# Side-chain substitutions in a nanobody against a BON domain-containing protein

The target was a BON domain-containing protein from Chloroflexota, and the sequence used may represent only one domain of it.

Target sequence: MNASPLSAAYRIRVQGHLGASTAARFPGMAICFIANGQTDLTGTLADQAALHGVLRTIRDCGLELLSVNRLEPNEAQEGA

Starting nanobody (VHH): EVQLVESGGGLVQAGGSLRLSCVASGIIDERSILAWYRQPPGNERDWVATILGRITIYADSVKGRFTVSRDNAKNTLYLQMNSLEPEDTATYYCWDDDTDIWGQGTLVTVSS

Folding the sequences together gives this model.
């Protein structure tokens, strides 16, 4: 039990499908293609600097950011 | 050279509201990643909120009470703080990700 107290789980939604090379720019994030041609990036980020880094990567890749949601601990689990 | 100037801090009673402003000398727009941080007396600086485009993200401690917004025409970032608690007492700073520039801070004191 060594989780950082600053870490948090996020679901980040972008427009479009991510190819493998773009997806590789988001290590540690699960990538799920969802309805309407959108993609969810889900994962735990160690701190706010990590979050800002992901946001910067999204912007620099030209992806359209649709939403960012901080997840509750039980929401971060894959549900049944 | 980009500079950020915070204002609007002051003394307010618990349950009250304040609106902070951060005026940028450079251009800010929907591609800017901008944030508010706060430093409680004797403590480290804590993240409060971030805005990129229309997307806003909040620390759990302020979610539902604080709202960040941006007025591009005025090169100004705002933080609307409602339902203030004594634990919100801190110097509040704005921050620009692209330049890594911080403002000088504005003090908010919340009395019970």

The site combined a helical face (Gln48, Leu51, His52, Leu55, Arg56 and Arg59) with the loop residue Leu65 and a strand carrying Leu66, Ser67, Val68 and Arg70. It thus offered nonpolar side chains alongside positively charged arginines.

All structures and binding effects described here were computed, and none was measured. Each variant was built from, and compared with, the best design up to that point, called the baseline. Substitutions always refer to the binder, and numbering runs sequentially along each chain rather than following an antibody scheme.

## Arg31 to Lys, Thr50 to Gln and Asp98 to Ser

Arg31, in CDR1, lay against the target's Arg59 and shared a backbone hydrogen bond with it. Thr50, in CDR2, hydrogen-bonded to the target's His52, and Asp98, in CDR3, formed a salt bridge with Arg59.

The mutant was predicted to bind far less avidly than the baseline, and it could not be placed reliably on the target. Losing an acid and lengthening a closely fitted polar side chain may both have contributed.

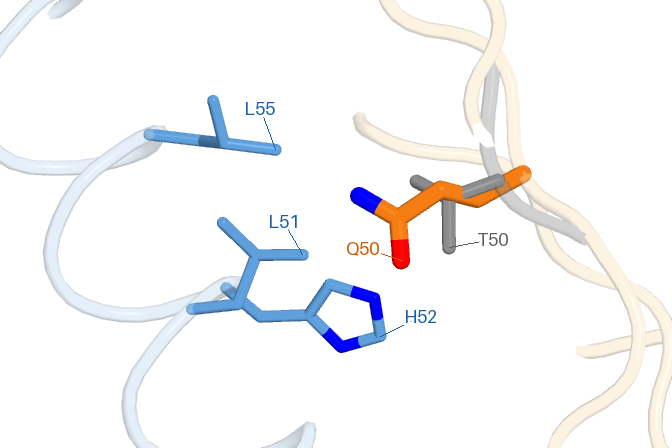
Thr50 to Gln is overlaid on the earlier pose near target Leu51, His52 and Leu55, with the old side chain gray, the new one orange and target residues blue. Throughout, dashed lines are the polar contacts of just the one model drawn; the text goes by what most predictions agree on, which may be fewer bonds.

## Ile33 to Leu, Ile57 to Arg and Asp97 to Tyr

Ile33, in CDR1, rested on the target's Leu55, Arg56 and Arg59. Ile57, in CDR2, met the target's Leu51 and Val68, while Asp97, in CDR3, paired with Arg56.

In the prediction, the change hurt binding severely, and no dependable complex emerged. Putting a charge against a nonpolar patch and removing a salt bridge were both plausible causes.

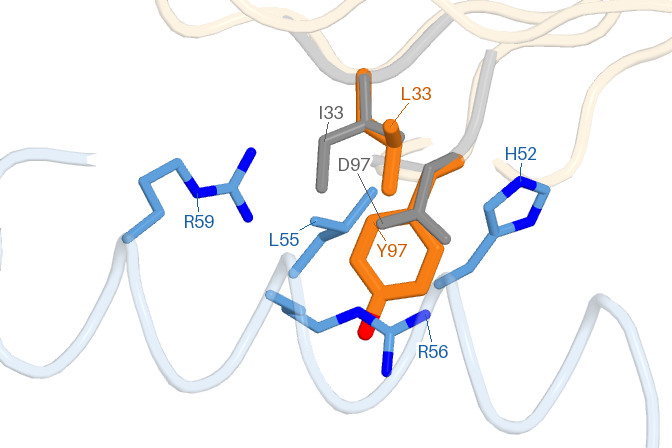
Asp97 to Tyr and Ile33 to Leu are overlaid on the earlier pose beside target His52, Leu55, Arg56 and Arg59.

## Ala35 to Pro

Ala35, at the end of CDR1, only grazed the target's His52. For the proline variant, predicted binding deteriorated.

Pro35 made fuller contact with His52, while the binder's Trp95 lost its own contact there. Proline lacks an amide hydrogen and restricts the backbone, so it may have disturbed the local structure.

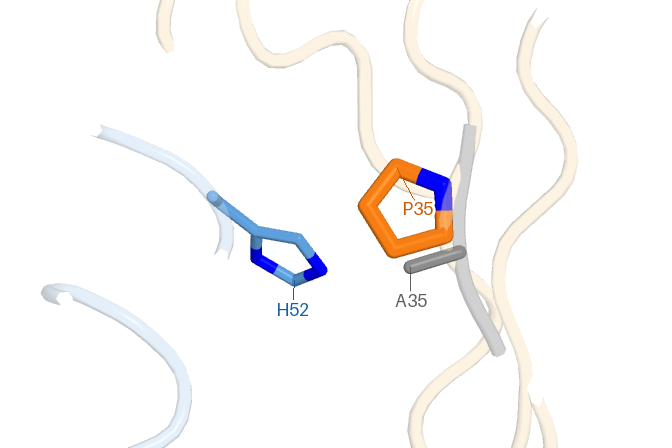
Ala35 to Pro is shown with target His52.

## Arg31 to Leu, Ile55 to Asn and Tyr58 to Leu

Arg31 adjoined the target's Arg59. In CDR2, Ile55 covered the target's Leu65, Leu66 and Val68, and Tyr58 brushed Arg70. The mutant was expected to bind less avidly than the baseline.

Both new leucines kept their predecessors' contacts. Asn55 hydrogen-bonded to the backbone of Leu65 and Ser67 but no longer lay against Leu66 or Val68, and the binder's Asp60 came near the like-charged Glu72 of the target. The new hydrogen bonds may have been poor compensation for the lost nonpolar contact.

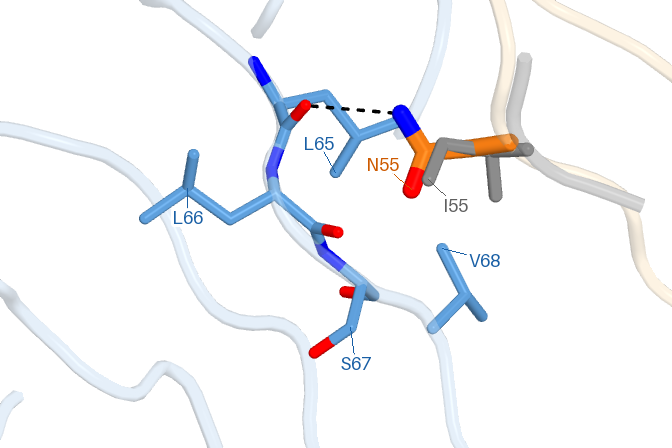
Ile55 to Asn is shown with target Leu65, Leu66, Ser67 and Val68.

## Ile33 to Tyr, Tyr58 to Arg and Asp97 to Gly

Ile33 sat on the target's helix, Tyr58 lay at the edge of its Arg70, and Asp97 formed a salt bridge with its Arg56.

The change was computed to hurt binding badly, leaving the binder's position uncertain. Trading an acid for a base near target arginines was probably unfavorable, and the tyrosine ring may have crowded the helix.

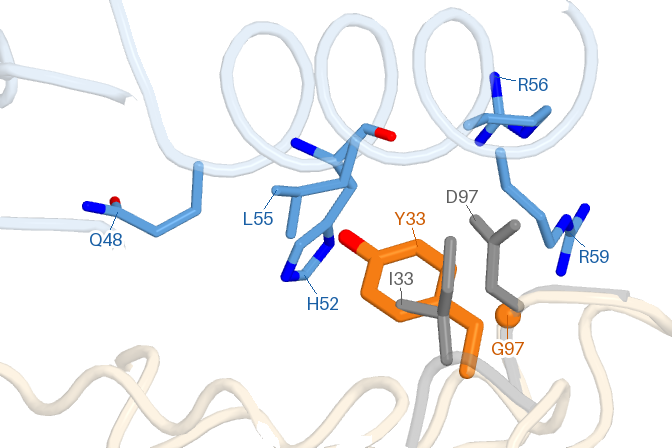
Ile33 to Tyr and Asp97 to Gly are overlaid on the earlier pose near target Gln48, His52, Leu55, Arg56 and Arg59.

## Ile33 to Asn, Thr50 to Trp and Ile55 to Leu

The two isoleucines contacted the target's helix and strand respectively, and Thr50 hydrogen-bonded to its His52.

For this variant, modelled binding deteriorated sharply, with no trustworthy arrangement of the chains. Tryptophan may have been too large for the threonine's place, and asparagine too polar for the helix surface, but their effects could not be separated.

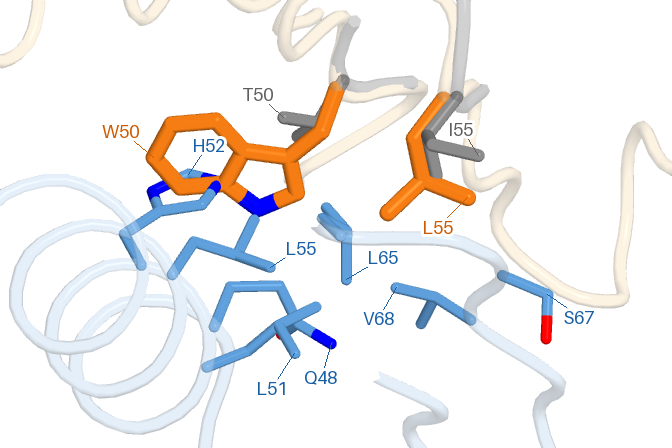
Ile55 to Leu and Thr50 to Trp are overlaid on the earlier pose among target Gln48, Leu51, His52, Leu55, Leu65, Ser67 and Val68.

## Asp98 to Tyr

Asp98 formed a salt bridge with the target's Arg59. The tyrosine mutant was predicted to bind less avidly than the baseline.

Tyr98 found no lasting contact with the target. Aromatic rings can stack on arginine, but this one did not, and the lost charge pairing was the likely cost.

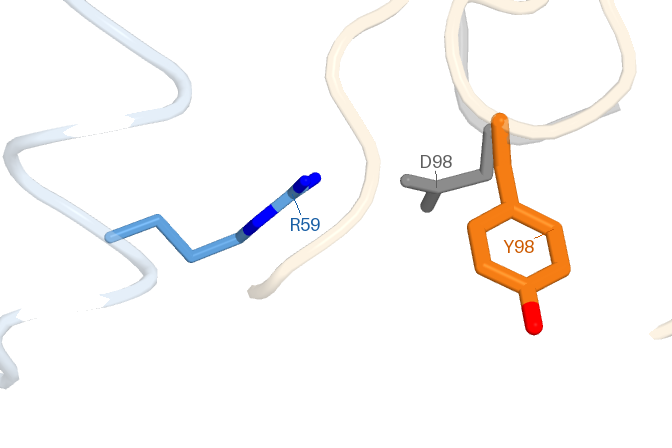
Asp98 to Tyr is shown with target Arg59.

## Ala35 to His, Thr50 to Ile and Ile55 to Gln

Ala35 and Thr50 both bordered the target's His52, the threonine through a hydrogen bond. Ile55 lay on the target's Leu65, Leu66 and Val68.

The change was expected to hurt binding greatly, and the computed pose was unreliable. It removed a hydroxyl and added bulk beside His52 while making a nonpolar contact polar, any of which could have mattered.

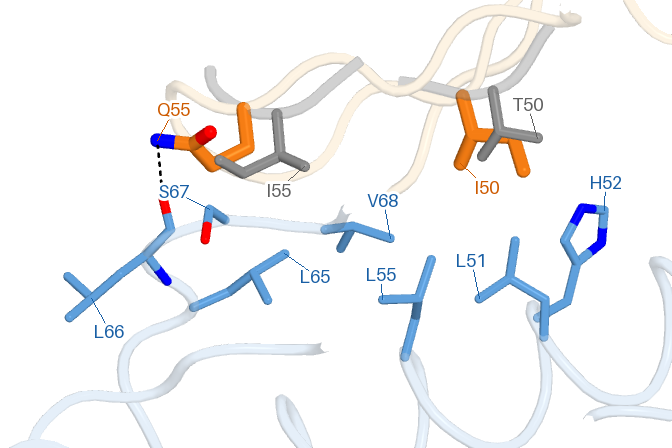
Ile55 to Gln and Thr50 to Ile are shown with target Leu51, His52, Leu55 and Leu65 through Val68.

## Ile33 to Met, Ile55 to Val and Thr99 to Asn

Ile33 touched the target's Leu55, Arg56 and Arg59, and Ile55 its Leu65, Leu66 and Val68. Thr99, in CDR3, had no regular partner. For this variant, predicted binding improved, and it became the baseline.

Met33 met His52, Leu55 and Arg56, Val55 added Ser67 to the isoleucine's contacts, and Asn99 stayed free. The binder's Trp47 gained the target's His52, and its Leu52 gained the target's Leu55 and Arg59. The Arg31 hydrogen bond and the Trp95 contact with His52 were lost. A flexible methionine and a shorter valine may have let the surfaces settle together, although no single substitution could be credited.

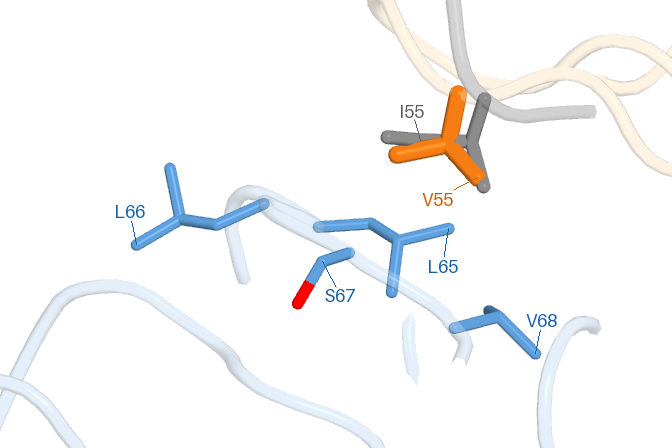
Ile55 to Val is shown with target Leu65, Leu66, Ser67 and Val68.

## Leu52 to Val

The binder's Leu52, in CDR2, now spanned the target's Leu55, Arg59 and Leu65. The valine mutant was computed to bind far less avidly than the baseline.

Val52 only skimmed Leu65, and the binder's Asp98 no longer rested against Arg59. Valine was apparently too short to bridge helix and loop.

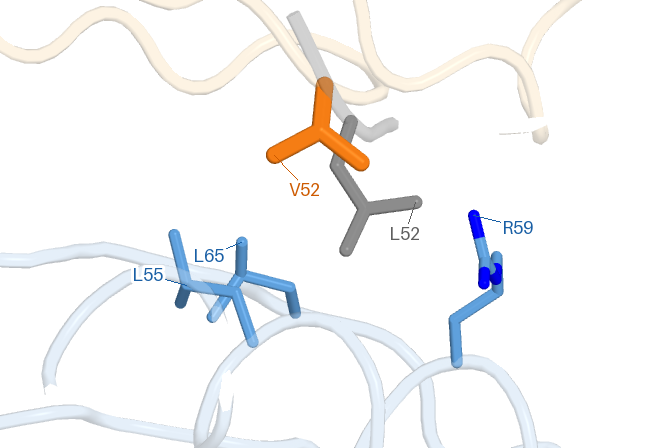
Leu52 to Val is shown with target Leu55, Arg59 and Leu65.

## Asp97 to Ala

In this baseline, Asp97 lay against the target's Arg56 and formed salt bridges with both Arg56 and Arg59. The change hurt predicted binding.

Ala97 had only a backbone hydrogen bond to Arg56. The binder's Arg31 regained its hydrogen bond to Arg59, but Trp47 drew away from His52 and Asp98 lost close packing with Arg59. Backbone hydrogen bonds seemingly could not replace a carboxylate serving both arginines.

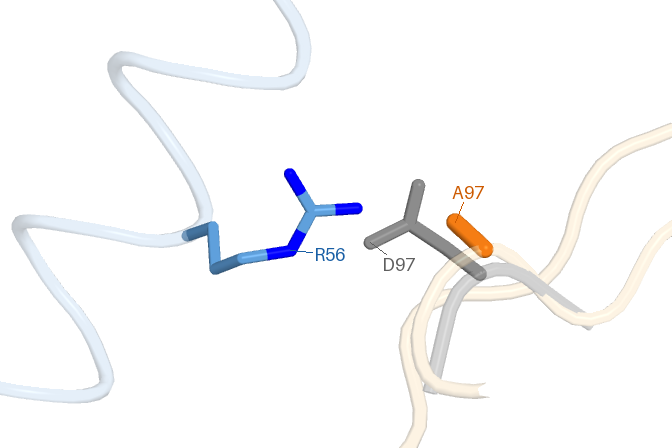
Asp97 to Ala is shown with target Arg56, the earlier binder being overlaid on the new pose.

## Arg31 to His, Leu52 to Ile and Val55 to Phe

Arg31 only grazed the target's Arg59, Leu52 bridged its helix and loop, and Val55 covered Leu65 through Val68. For this variant, binding was predicted to deteriorate markedly.

His31 remained peripheral. Ile52 kept only Arg59, Phe55 missed Val68, and Asp98 packed less closely with Arg59. Like valine, isoleucine branches next to the backbone, which suggested that shape mattered at position 52, though the phenylalanine may have shared the blame.

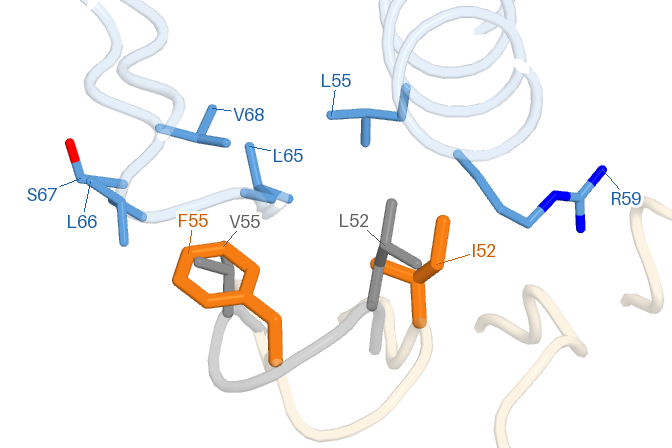
Val55 to Phe and Leu52 to Ile are shown with target Leu55, Arg59 and Leu65 through Val68.

## Leu52 to Asp

Leu52 lay among the target's Leu55, Arg59 and Leu65. The aspartate mutant was expected to bind far less avidly than the baseline, and it yielded no credible complex.

Despite the nearby arginine, the position seemed to need a nonpolar group, probably because burying a carboxylate against leucines is costly.

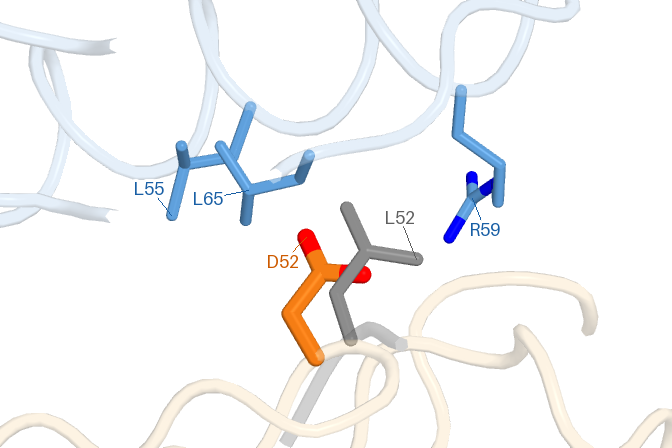
Leu52 to Asp is shown with target Leu55, Arg59 and Leu65.

## Asp29 to Ser

Asp29, in CDR1, had no steady partner on the target. The change helped predicted binding and was carried into the baseline.

Ser29 made no steady contact either, so the contacts did not explain the gain.

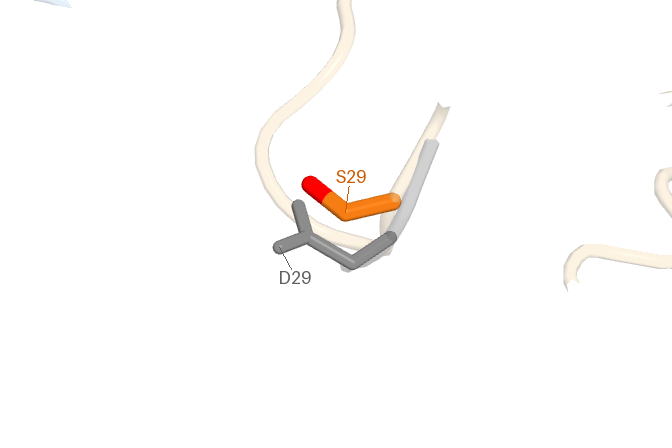
Asp29 to Ser is shown, with no target residue near enough to draw.

## Met33 to Tyr, Val55 to Ile and Ile57 to Phe

Met33 touched the target's His52, Leu55 and Arg56. Val55 lay along its loop and strand, and Ile57 met its Leu51 and Val68.

For this variant, computed binding deteriorated steeply, and the pose could not be trusted. Isoleucine had been accommodated at position 55 in the starting design, so crowding by one or both rings seemed the likelier cause.

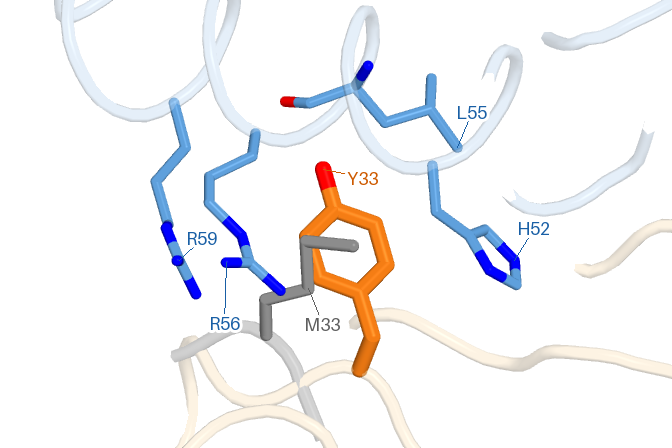
Met33 to Tyr is shown with target His52, Leu55, Arg56 and Arg59.

## Arg31 to His, Leu52 to Phe and Ile57 to Gln

Arg31 lightly touched the target's Arg59 and Gly62, while Leu52 and Ile57 covered much of the site's nonpolar surface.

The mutant was predicted to bind far less avidly than the baseline and had no well-defined position on the target. Extra bulk at 52 or polarity at 57 could have spoiled the fit.

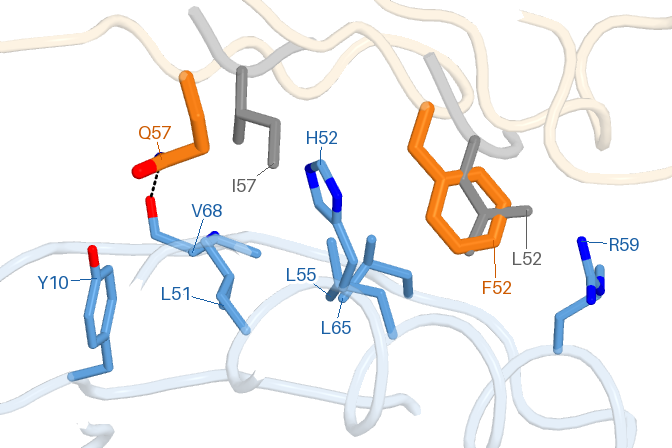
Leu52 to Phe and Ile57 to Gln are shown with target Tyr10, Leu51, His52, Leu55, Arg59, Leu65 and Val68.

## Glu30 to Ala, Arg54 to Lys and Trp95 to Tyr

Glu30, in CDR1, and Arg54, in CDR2, made no sustained contact, and Trp95, in CDR3, just reached the target's Arg56. The change was computed to help binding, and all three substitutions were kept.

None of the new residues held a contact with the target, which left the improvement unexplained.

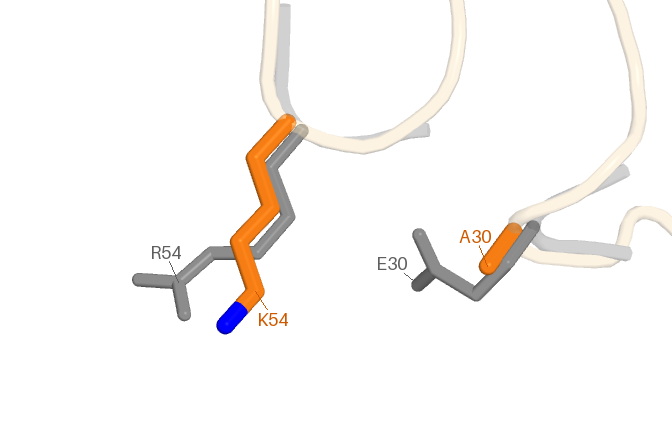
Arg54 to Lys and Glu30 to Ala are shown, with no target residue near enough to draw.

## The resulting design and what the target favored

The last variant was the best overall, with a confidently modelled interface and far better predicted binding than the start. It carried Ser29, Ala30, Met33, Lys54, Val55, Tyr95 and Asn99.

Final sequence: EVQLVESGGGLVQAGGSLRLSCVASGIISARSMLAWYRQPPGNERDWVATILGKVTIYADSVKGRFTVSRDNAKNTLYLQMNSLEPEDTATYYCYDDDNDIWGQGTLVTVSS

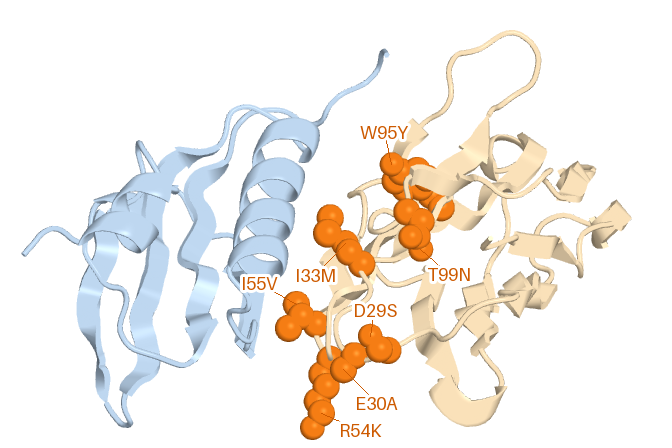
The whole final complex is shown with the target pale blue, the binder pale orange and the side chains that differ from the start as orange spheres.

The predictions favored a nonpolar center of moderately sized side chains. Binder Leu52 bridged the target's Leu55, Arg59 and Leu65, and valine and aspartate each served poorly in its place. Met33 rested on the target's His52 and Leu55, Val55 covered Leu65 through Val68, and Ile57 met Leu51 and Val68.

Around that center, they favored acids facing the target's arginines: Asp97 with Arg56 and Arg59, and Asp98 with Arg59. Small, polar Thr50 hydrogen-bonded to His52. In the framework, Asp60 paired with Arg70 and Trp47 met Gln48 and His52, though neither was varied.

The predictions argued against removing either CDR3 aspartate or placing proline at 35. Variants with aromatic or polar residues at 33, 52, 55 or 57, or larger residues at 50, also fared poorly, although most of that evidence came from combined substitutions.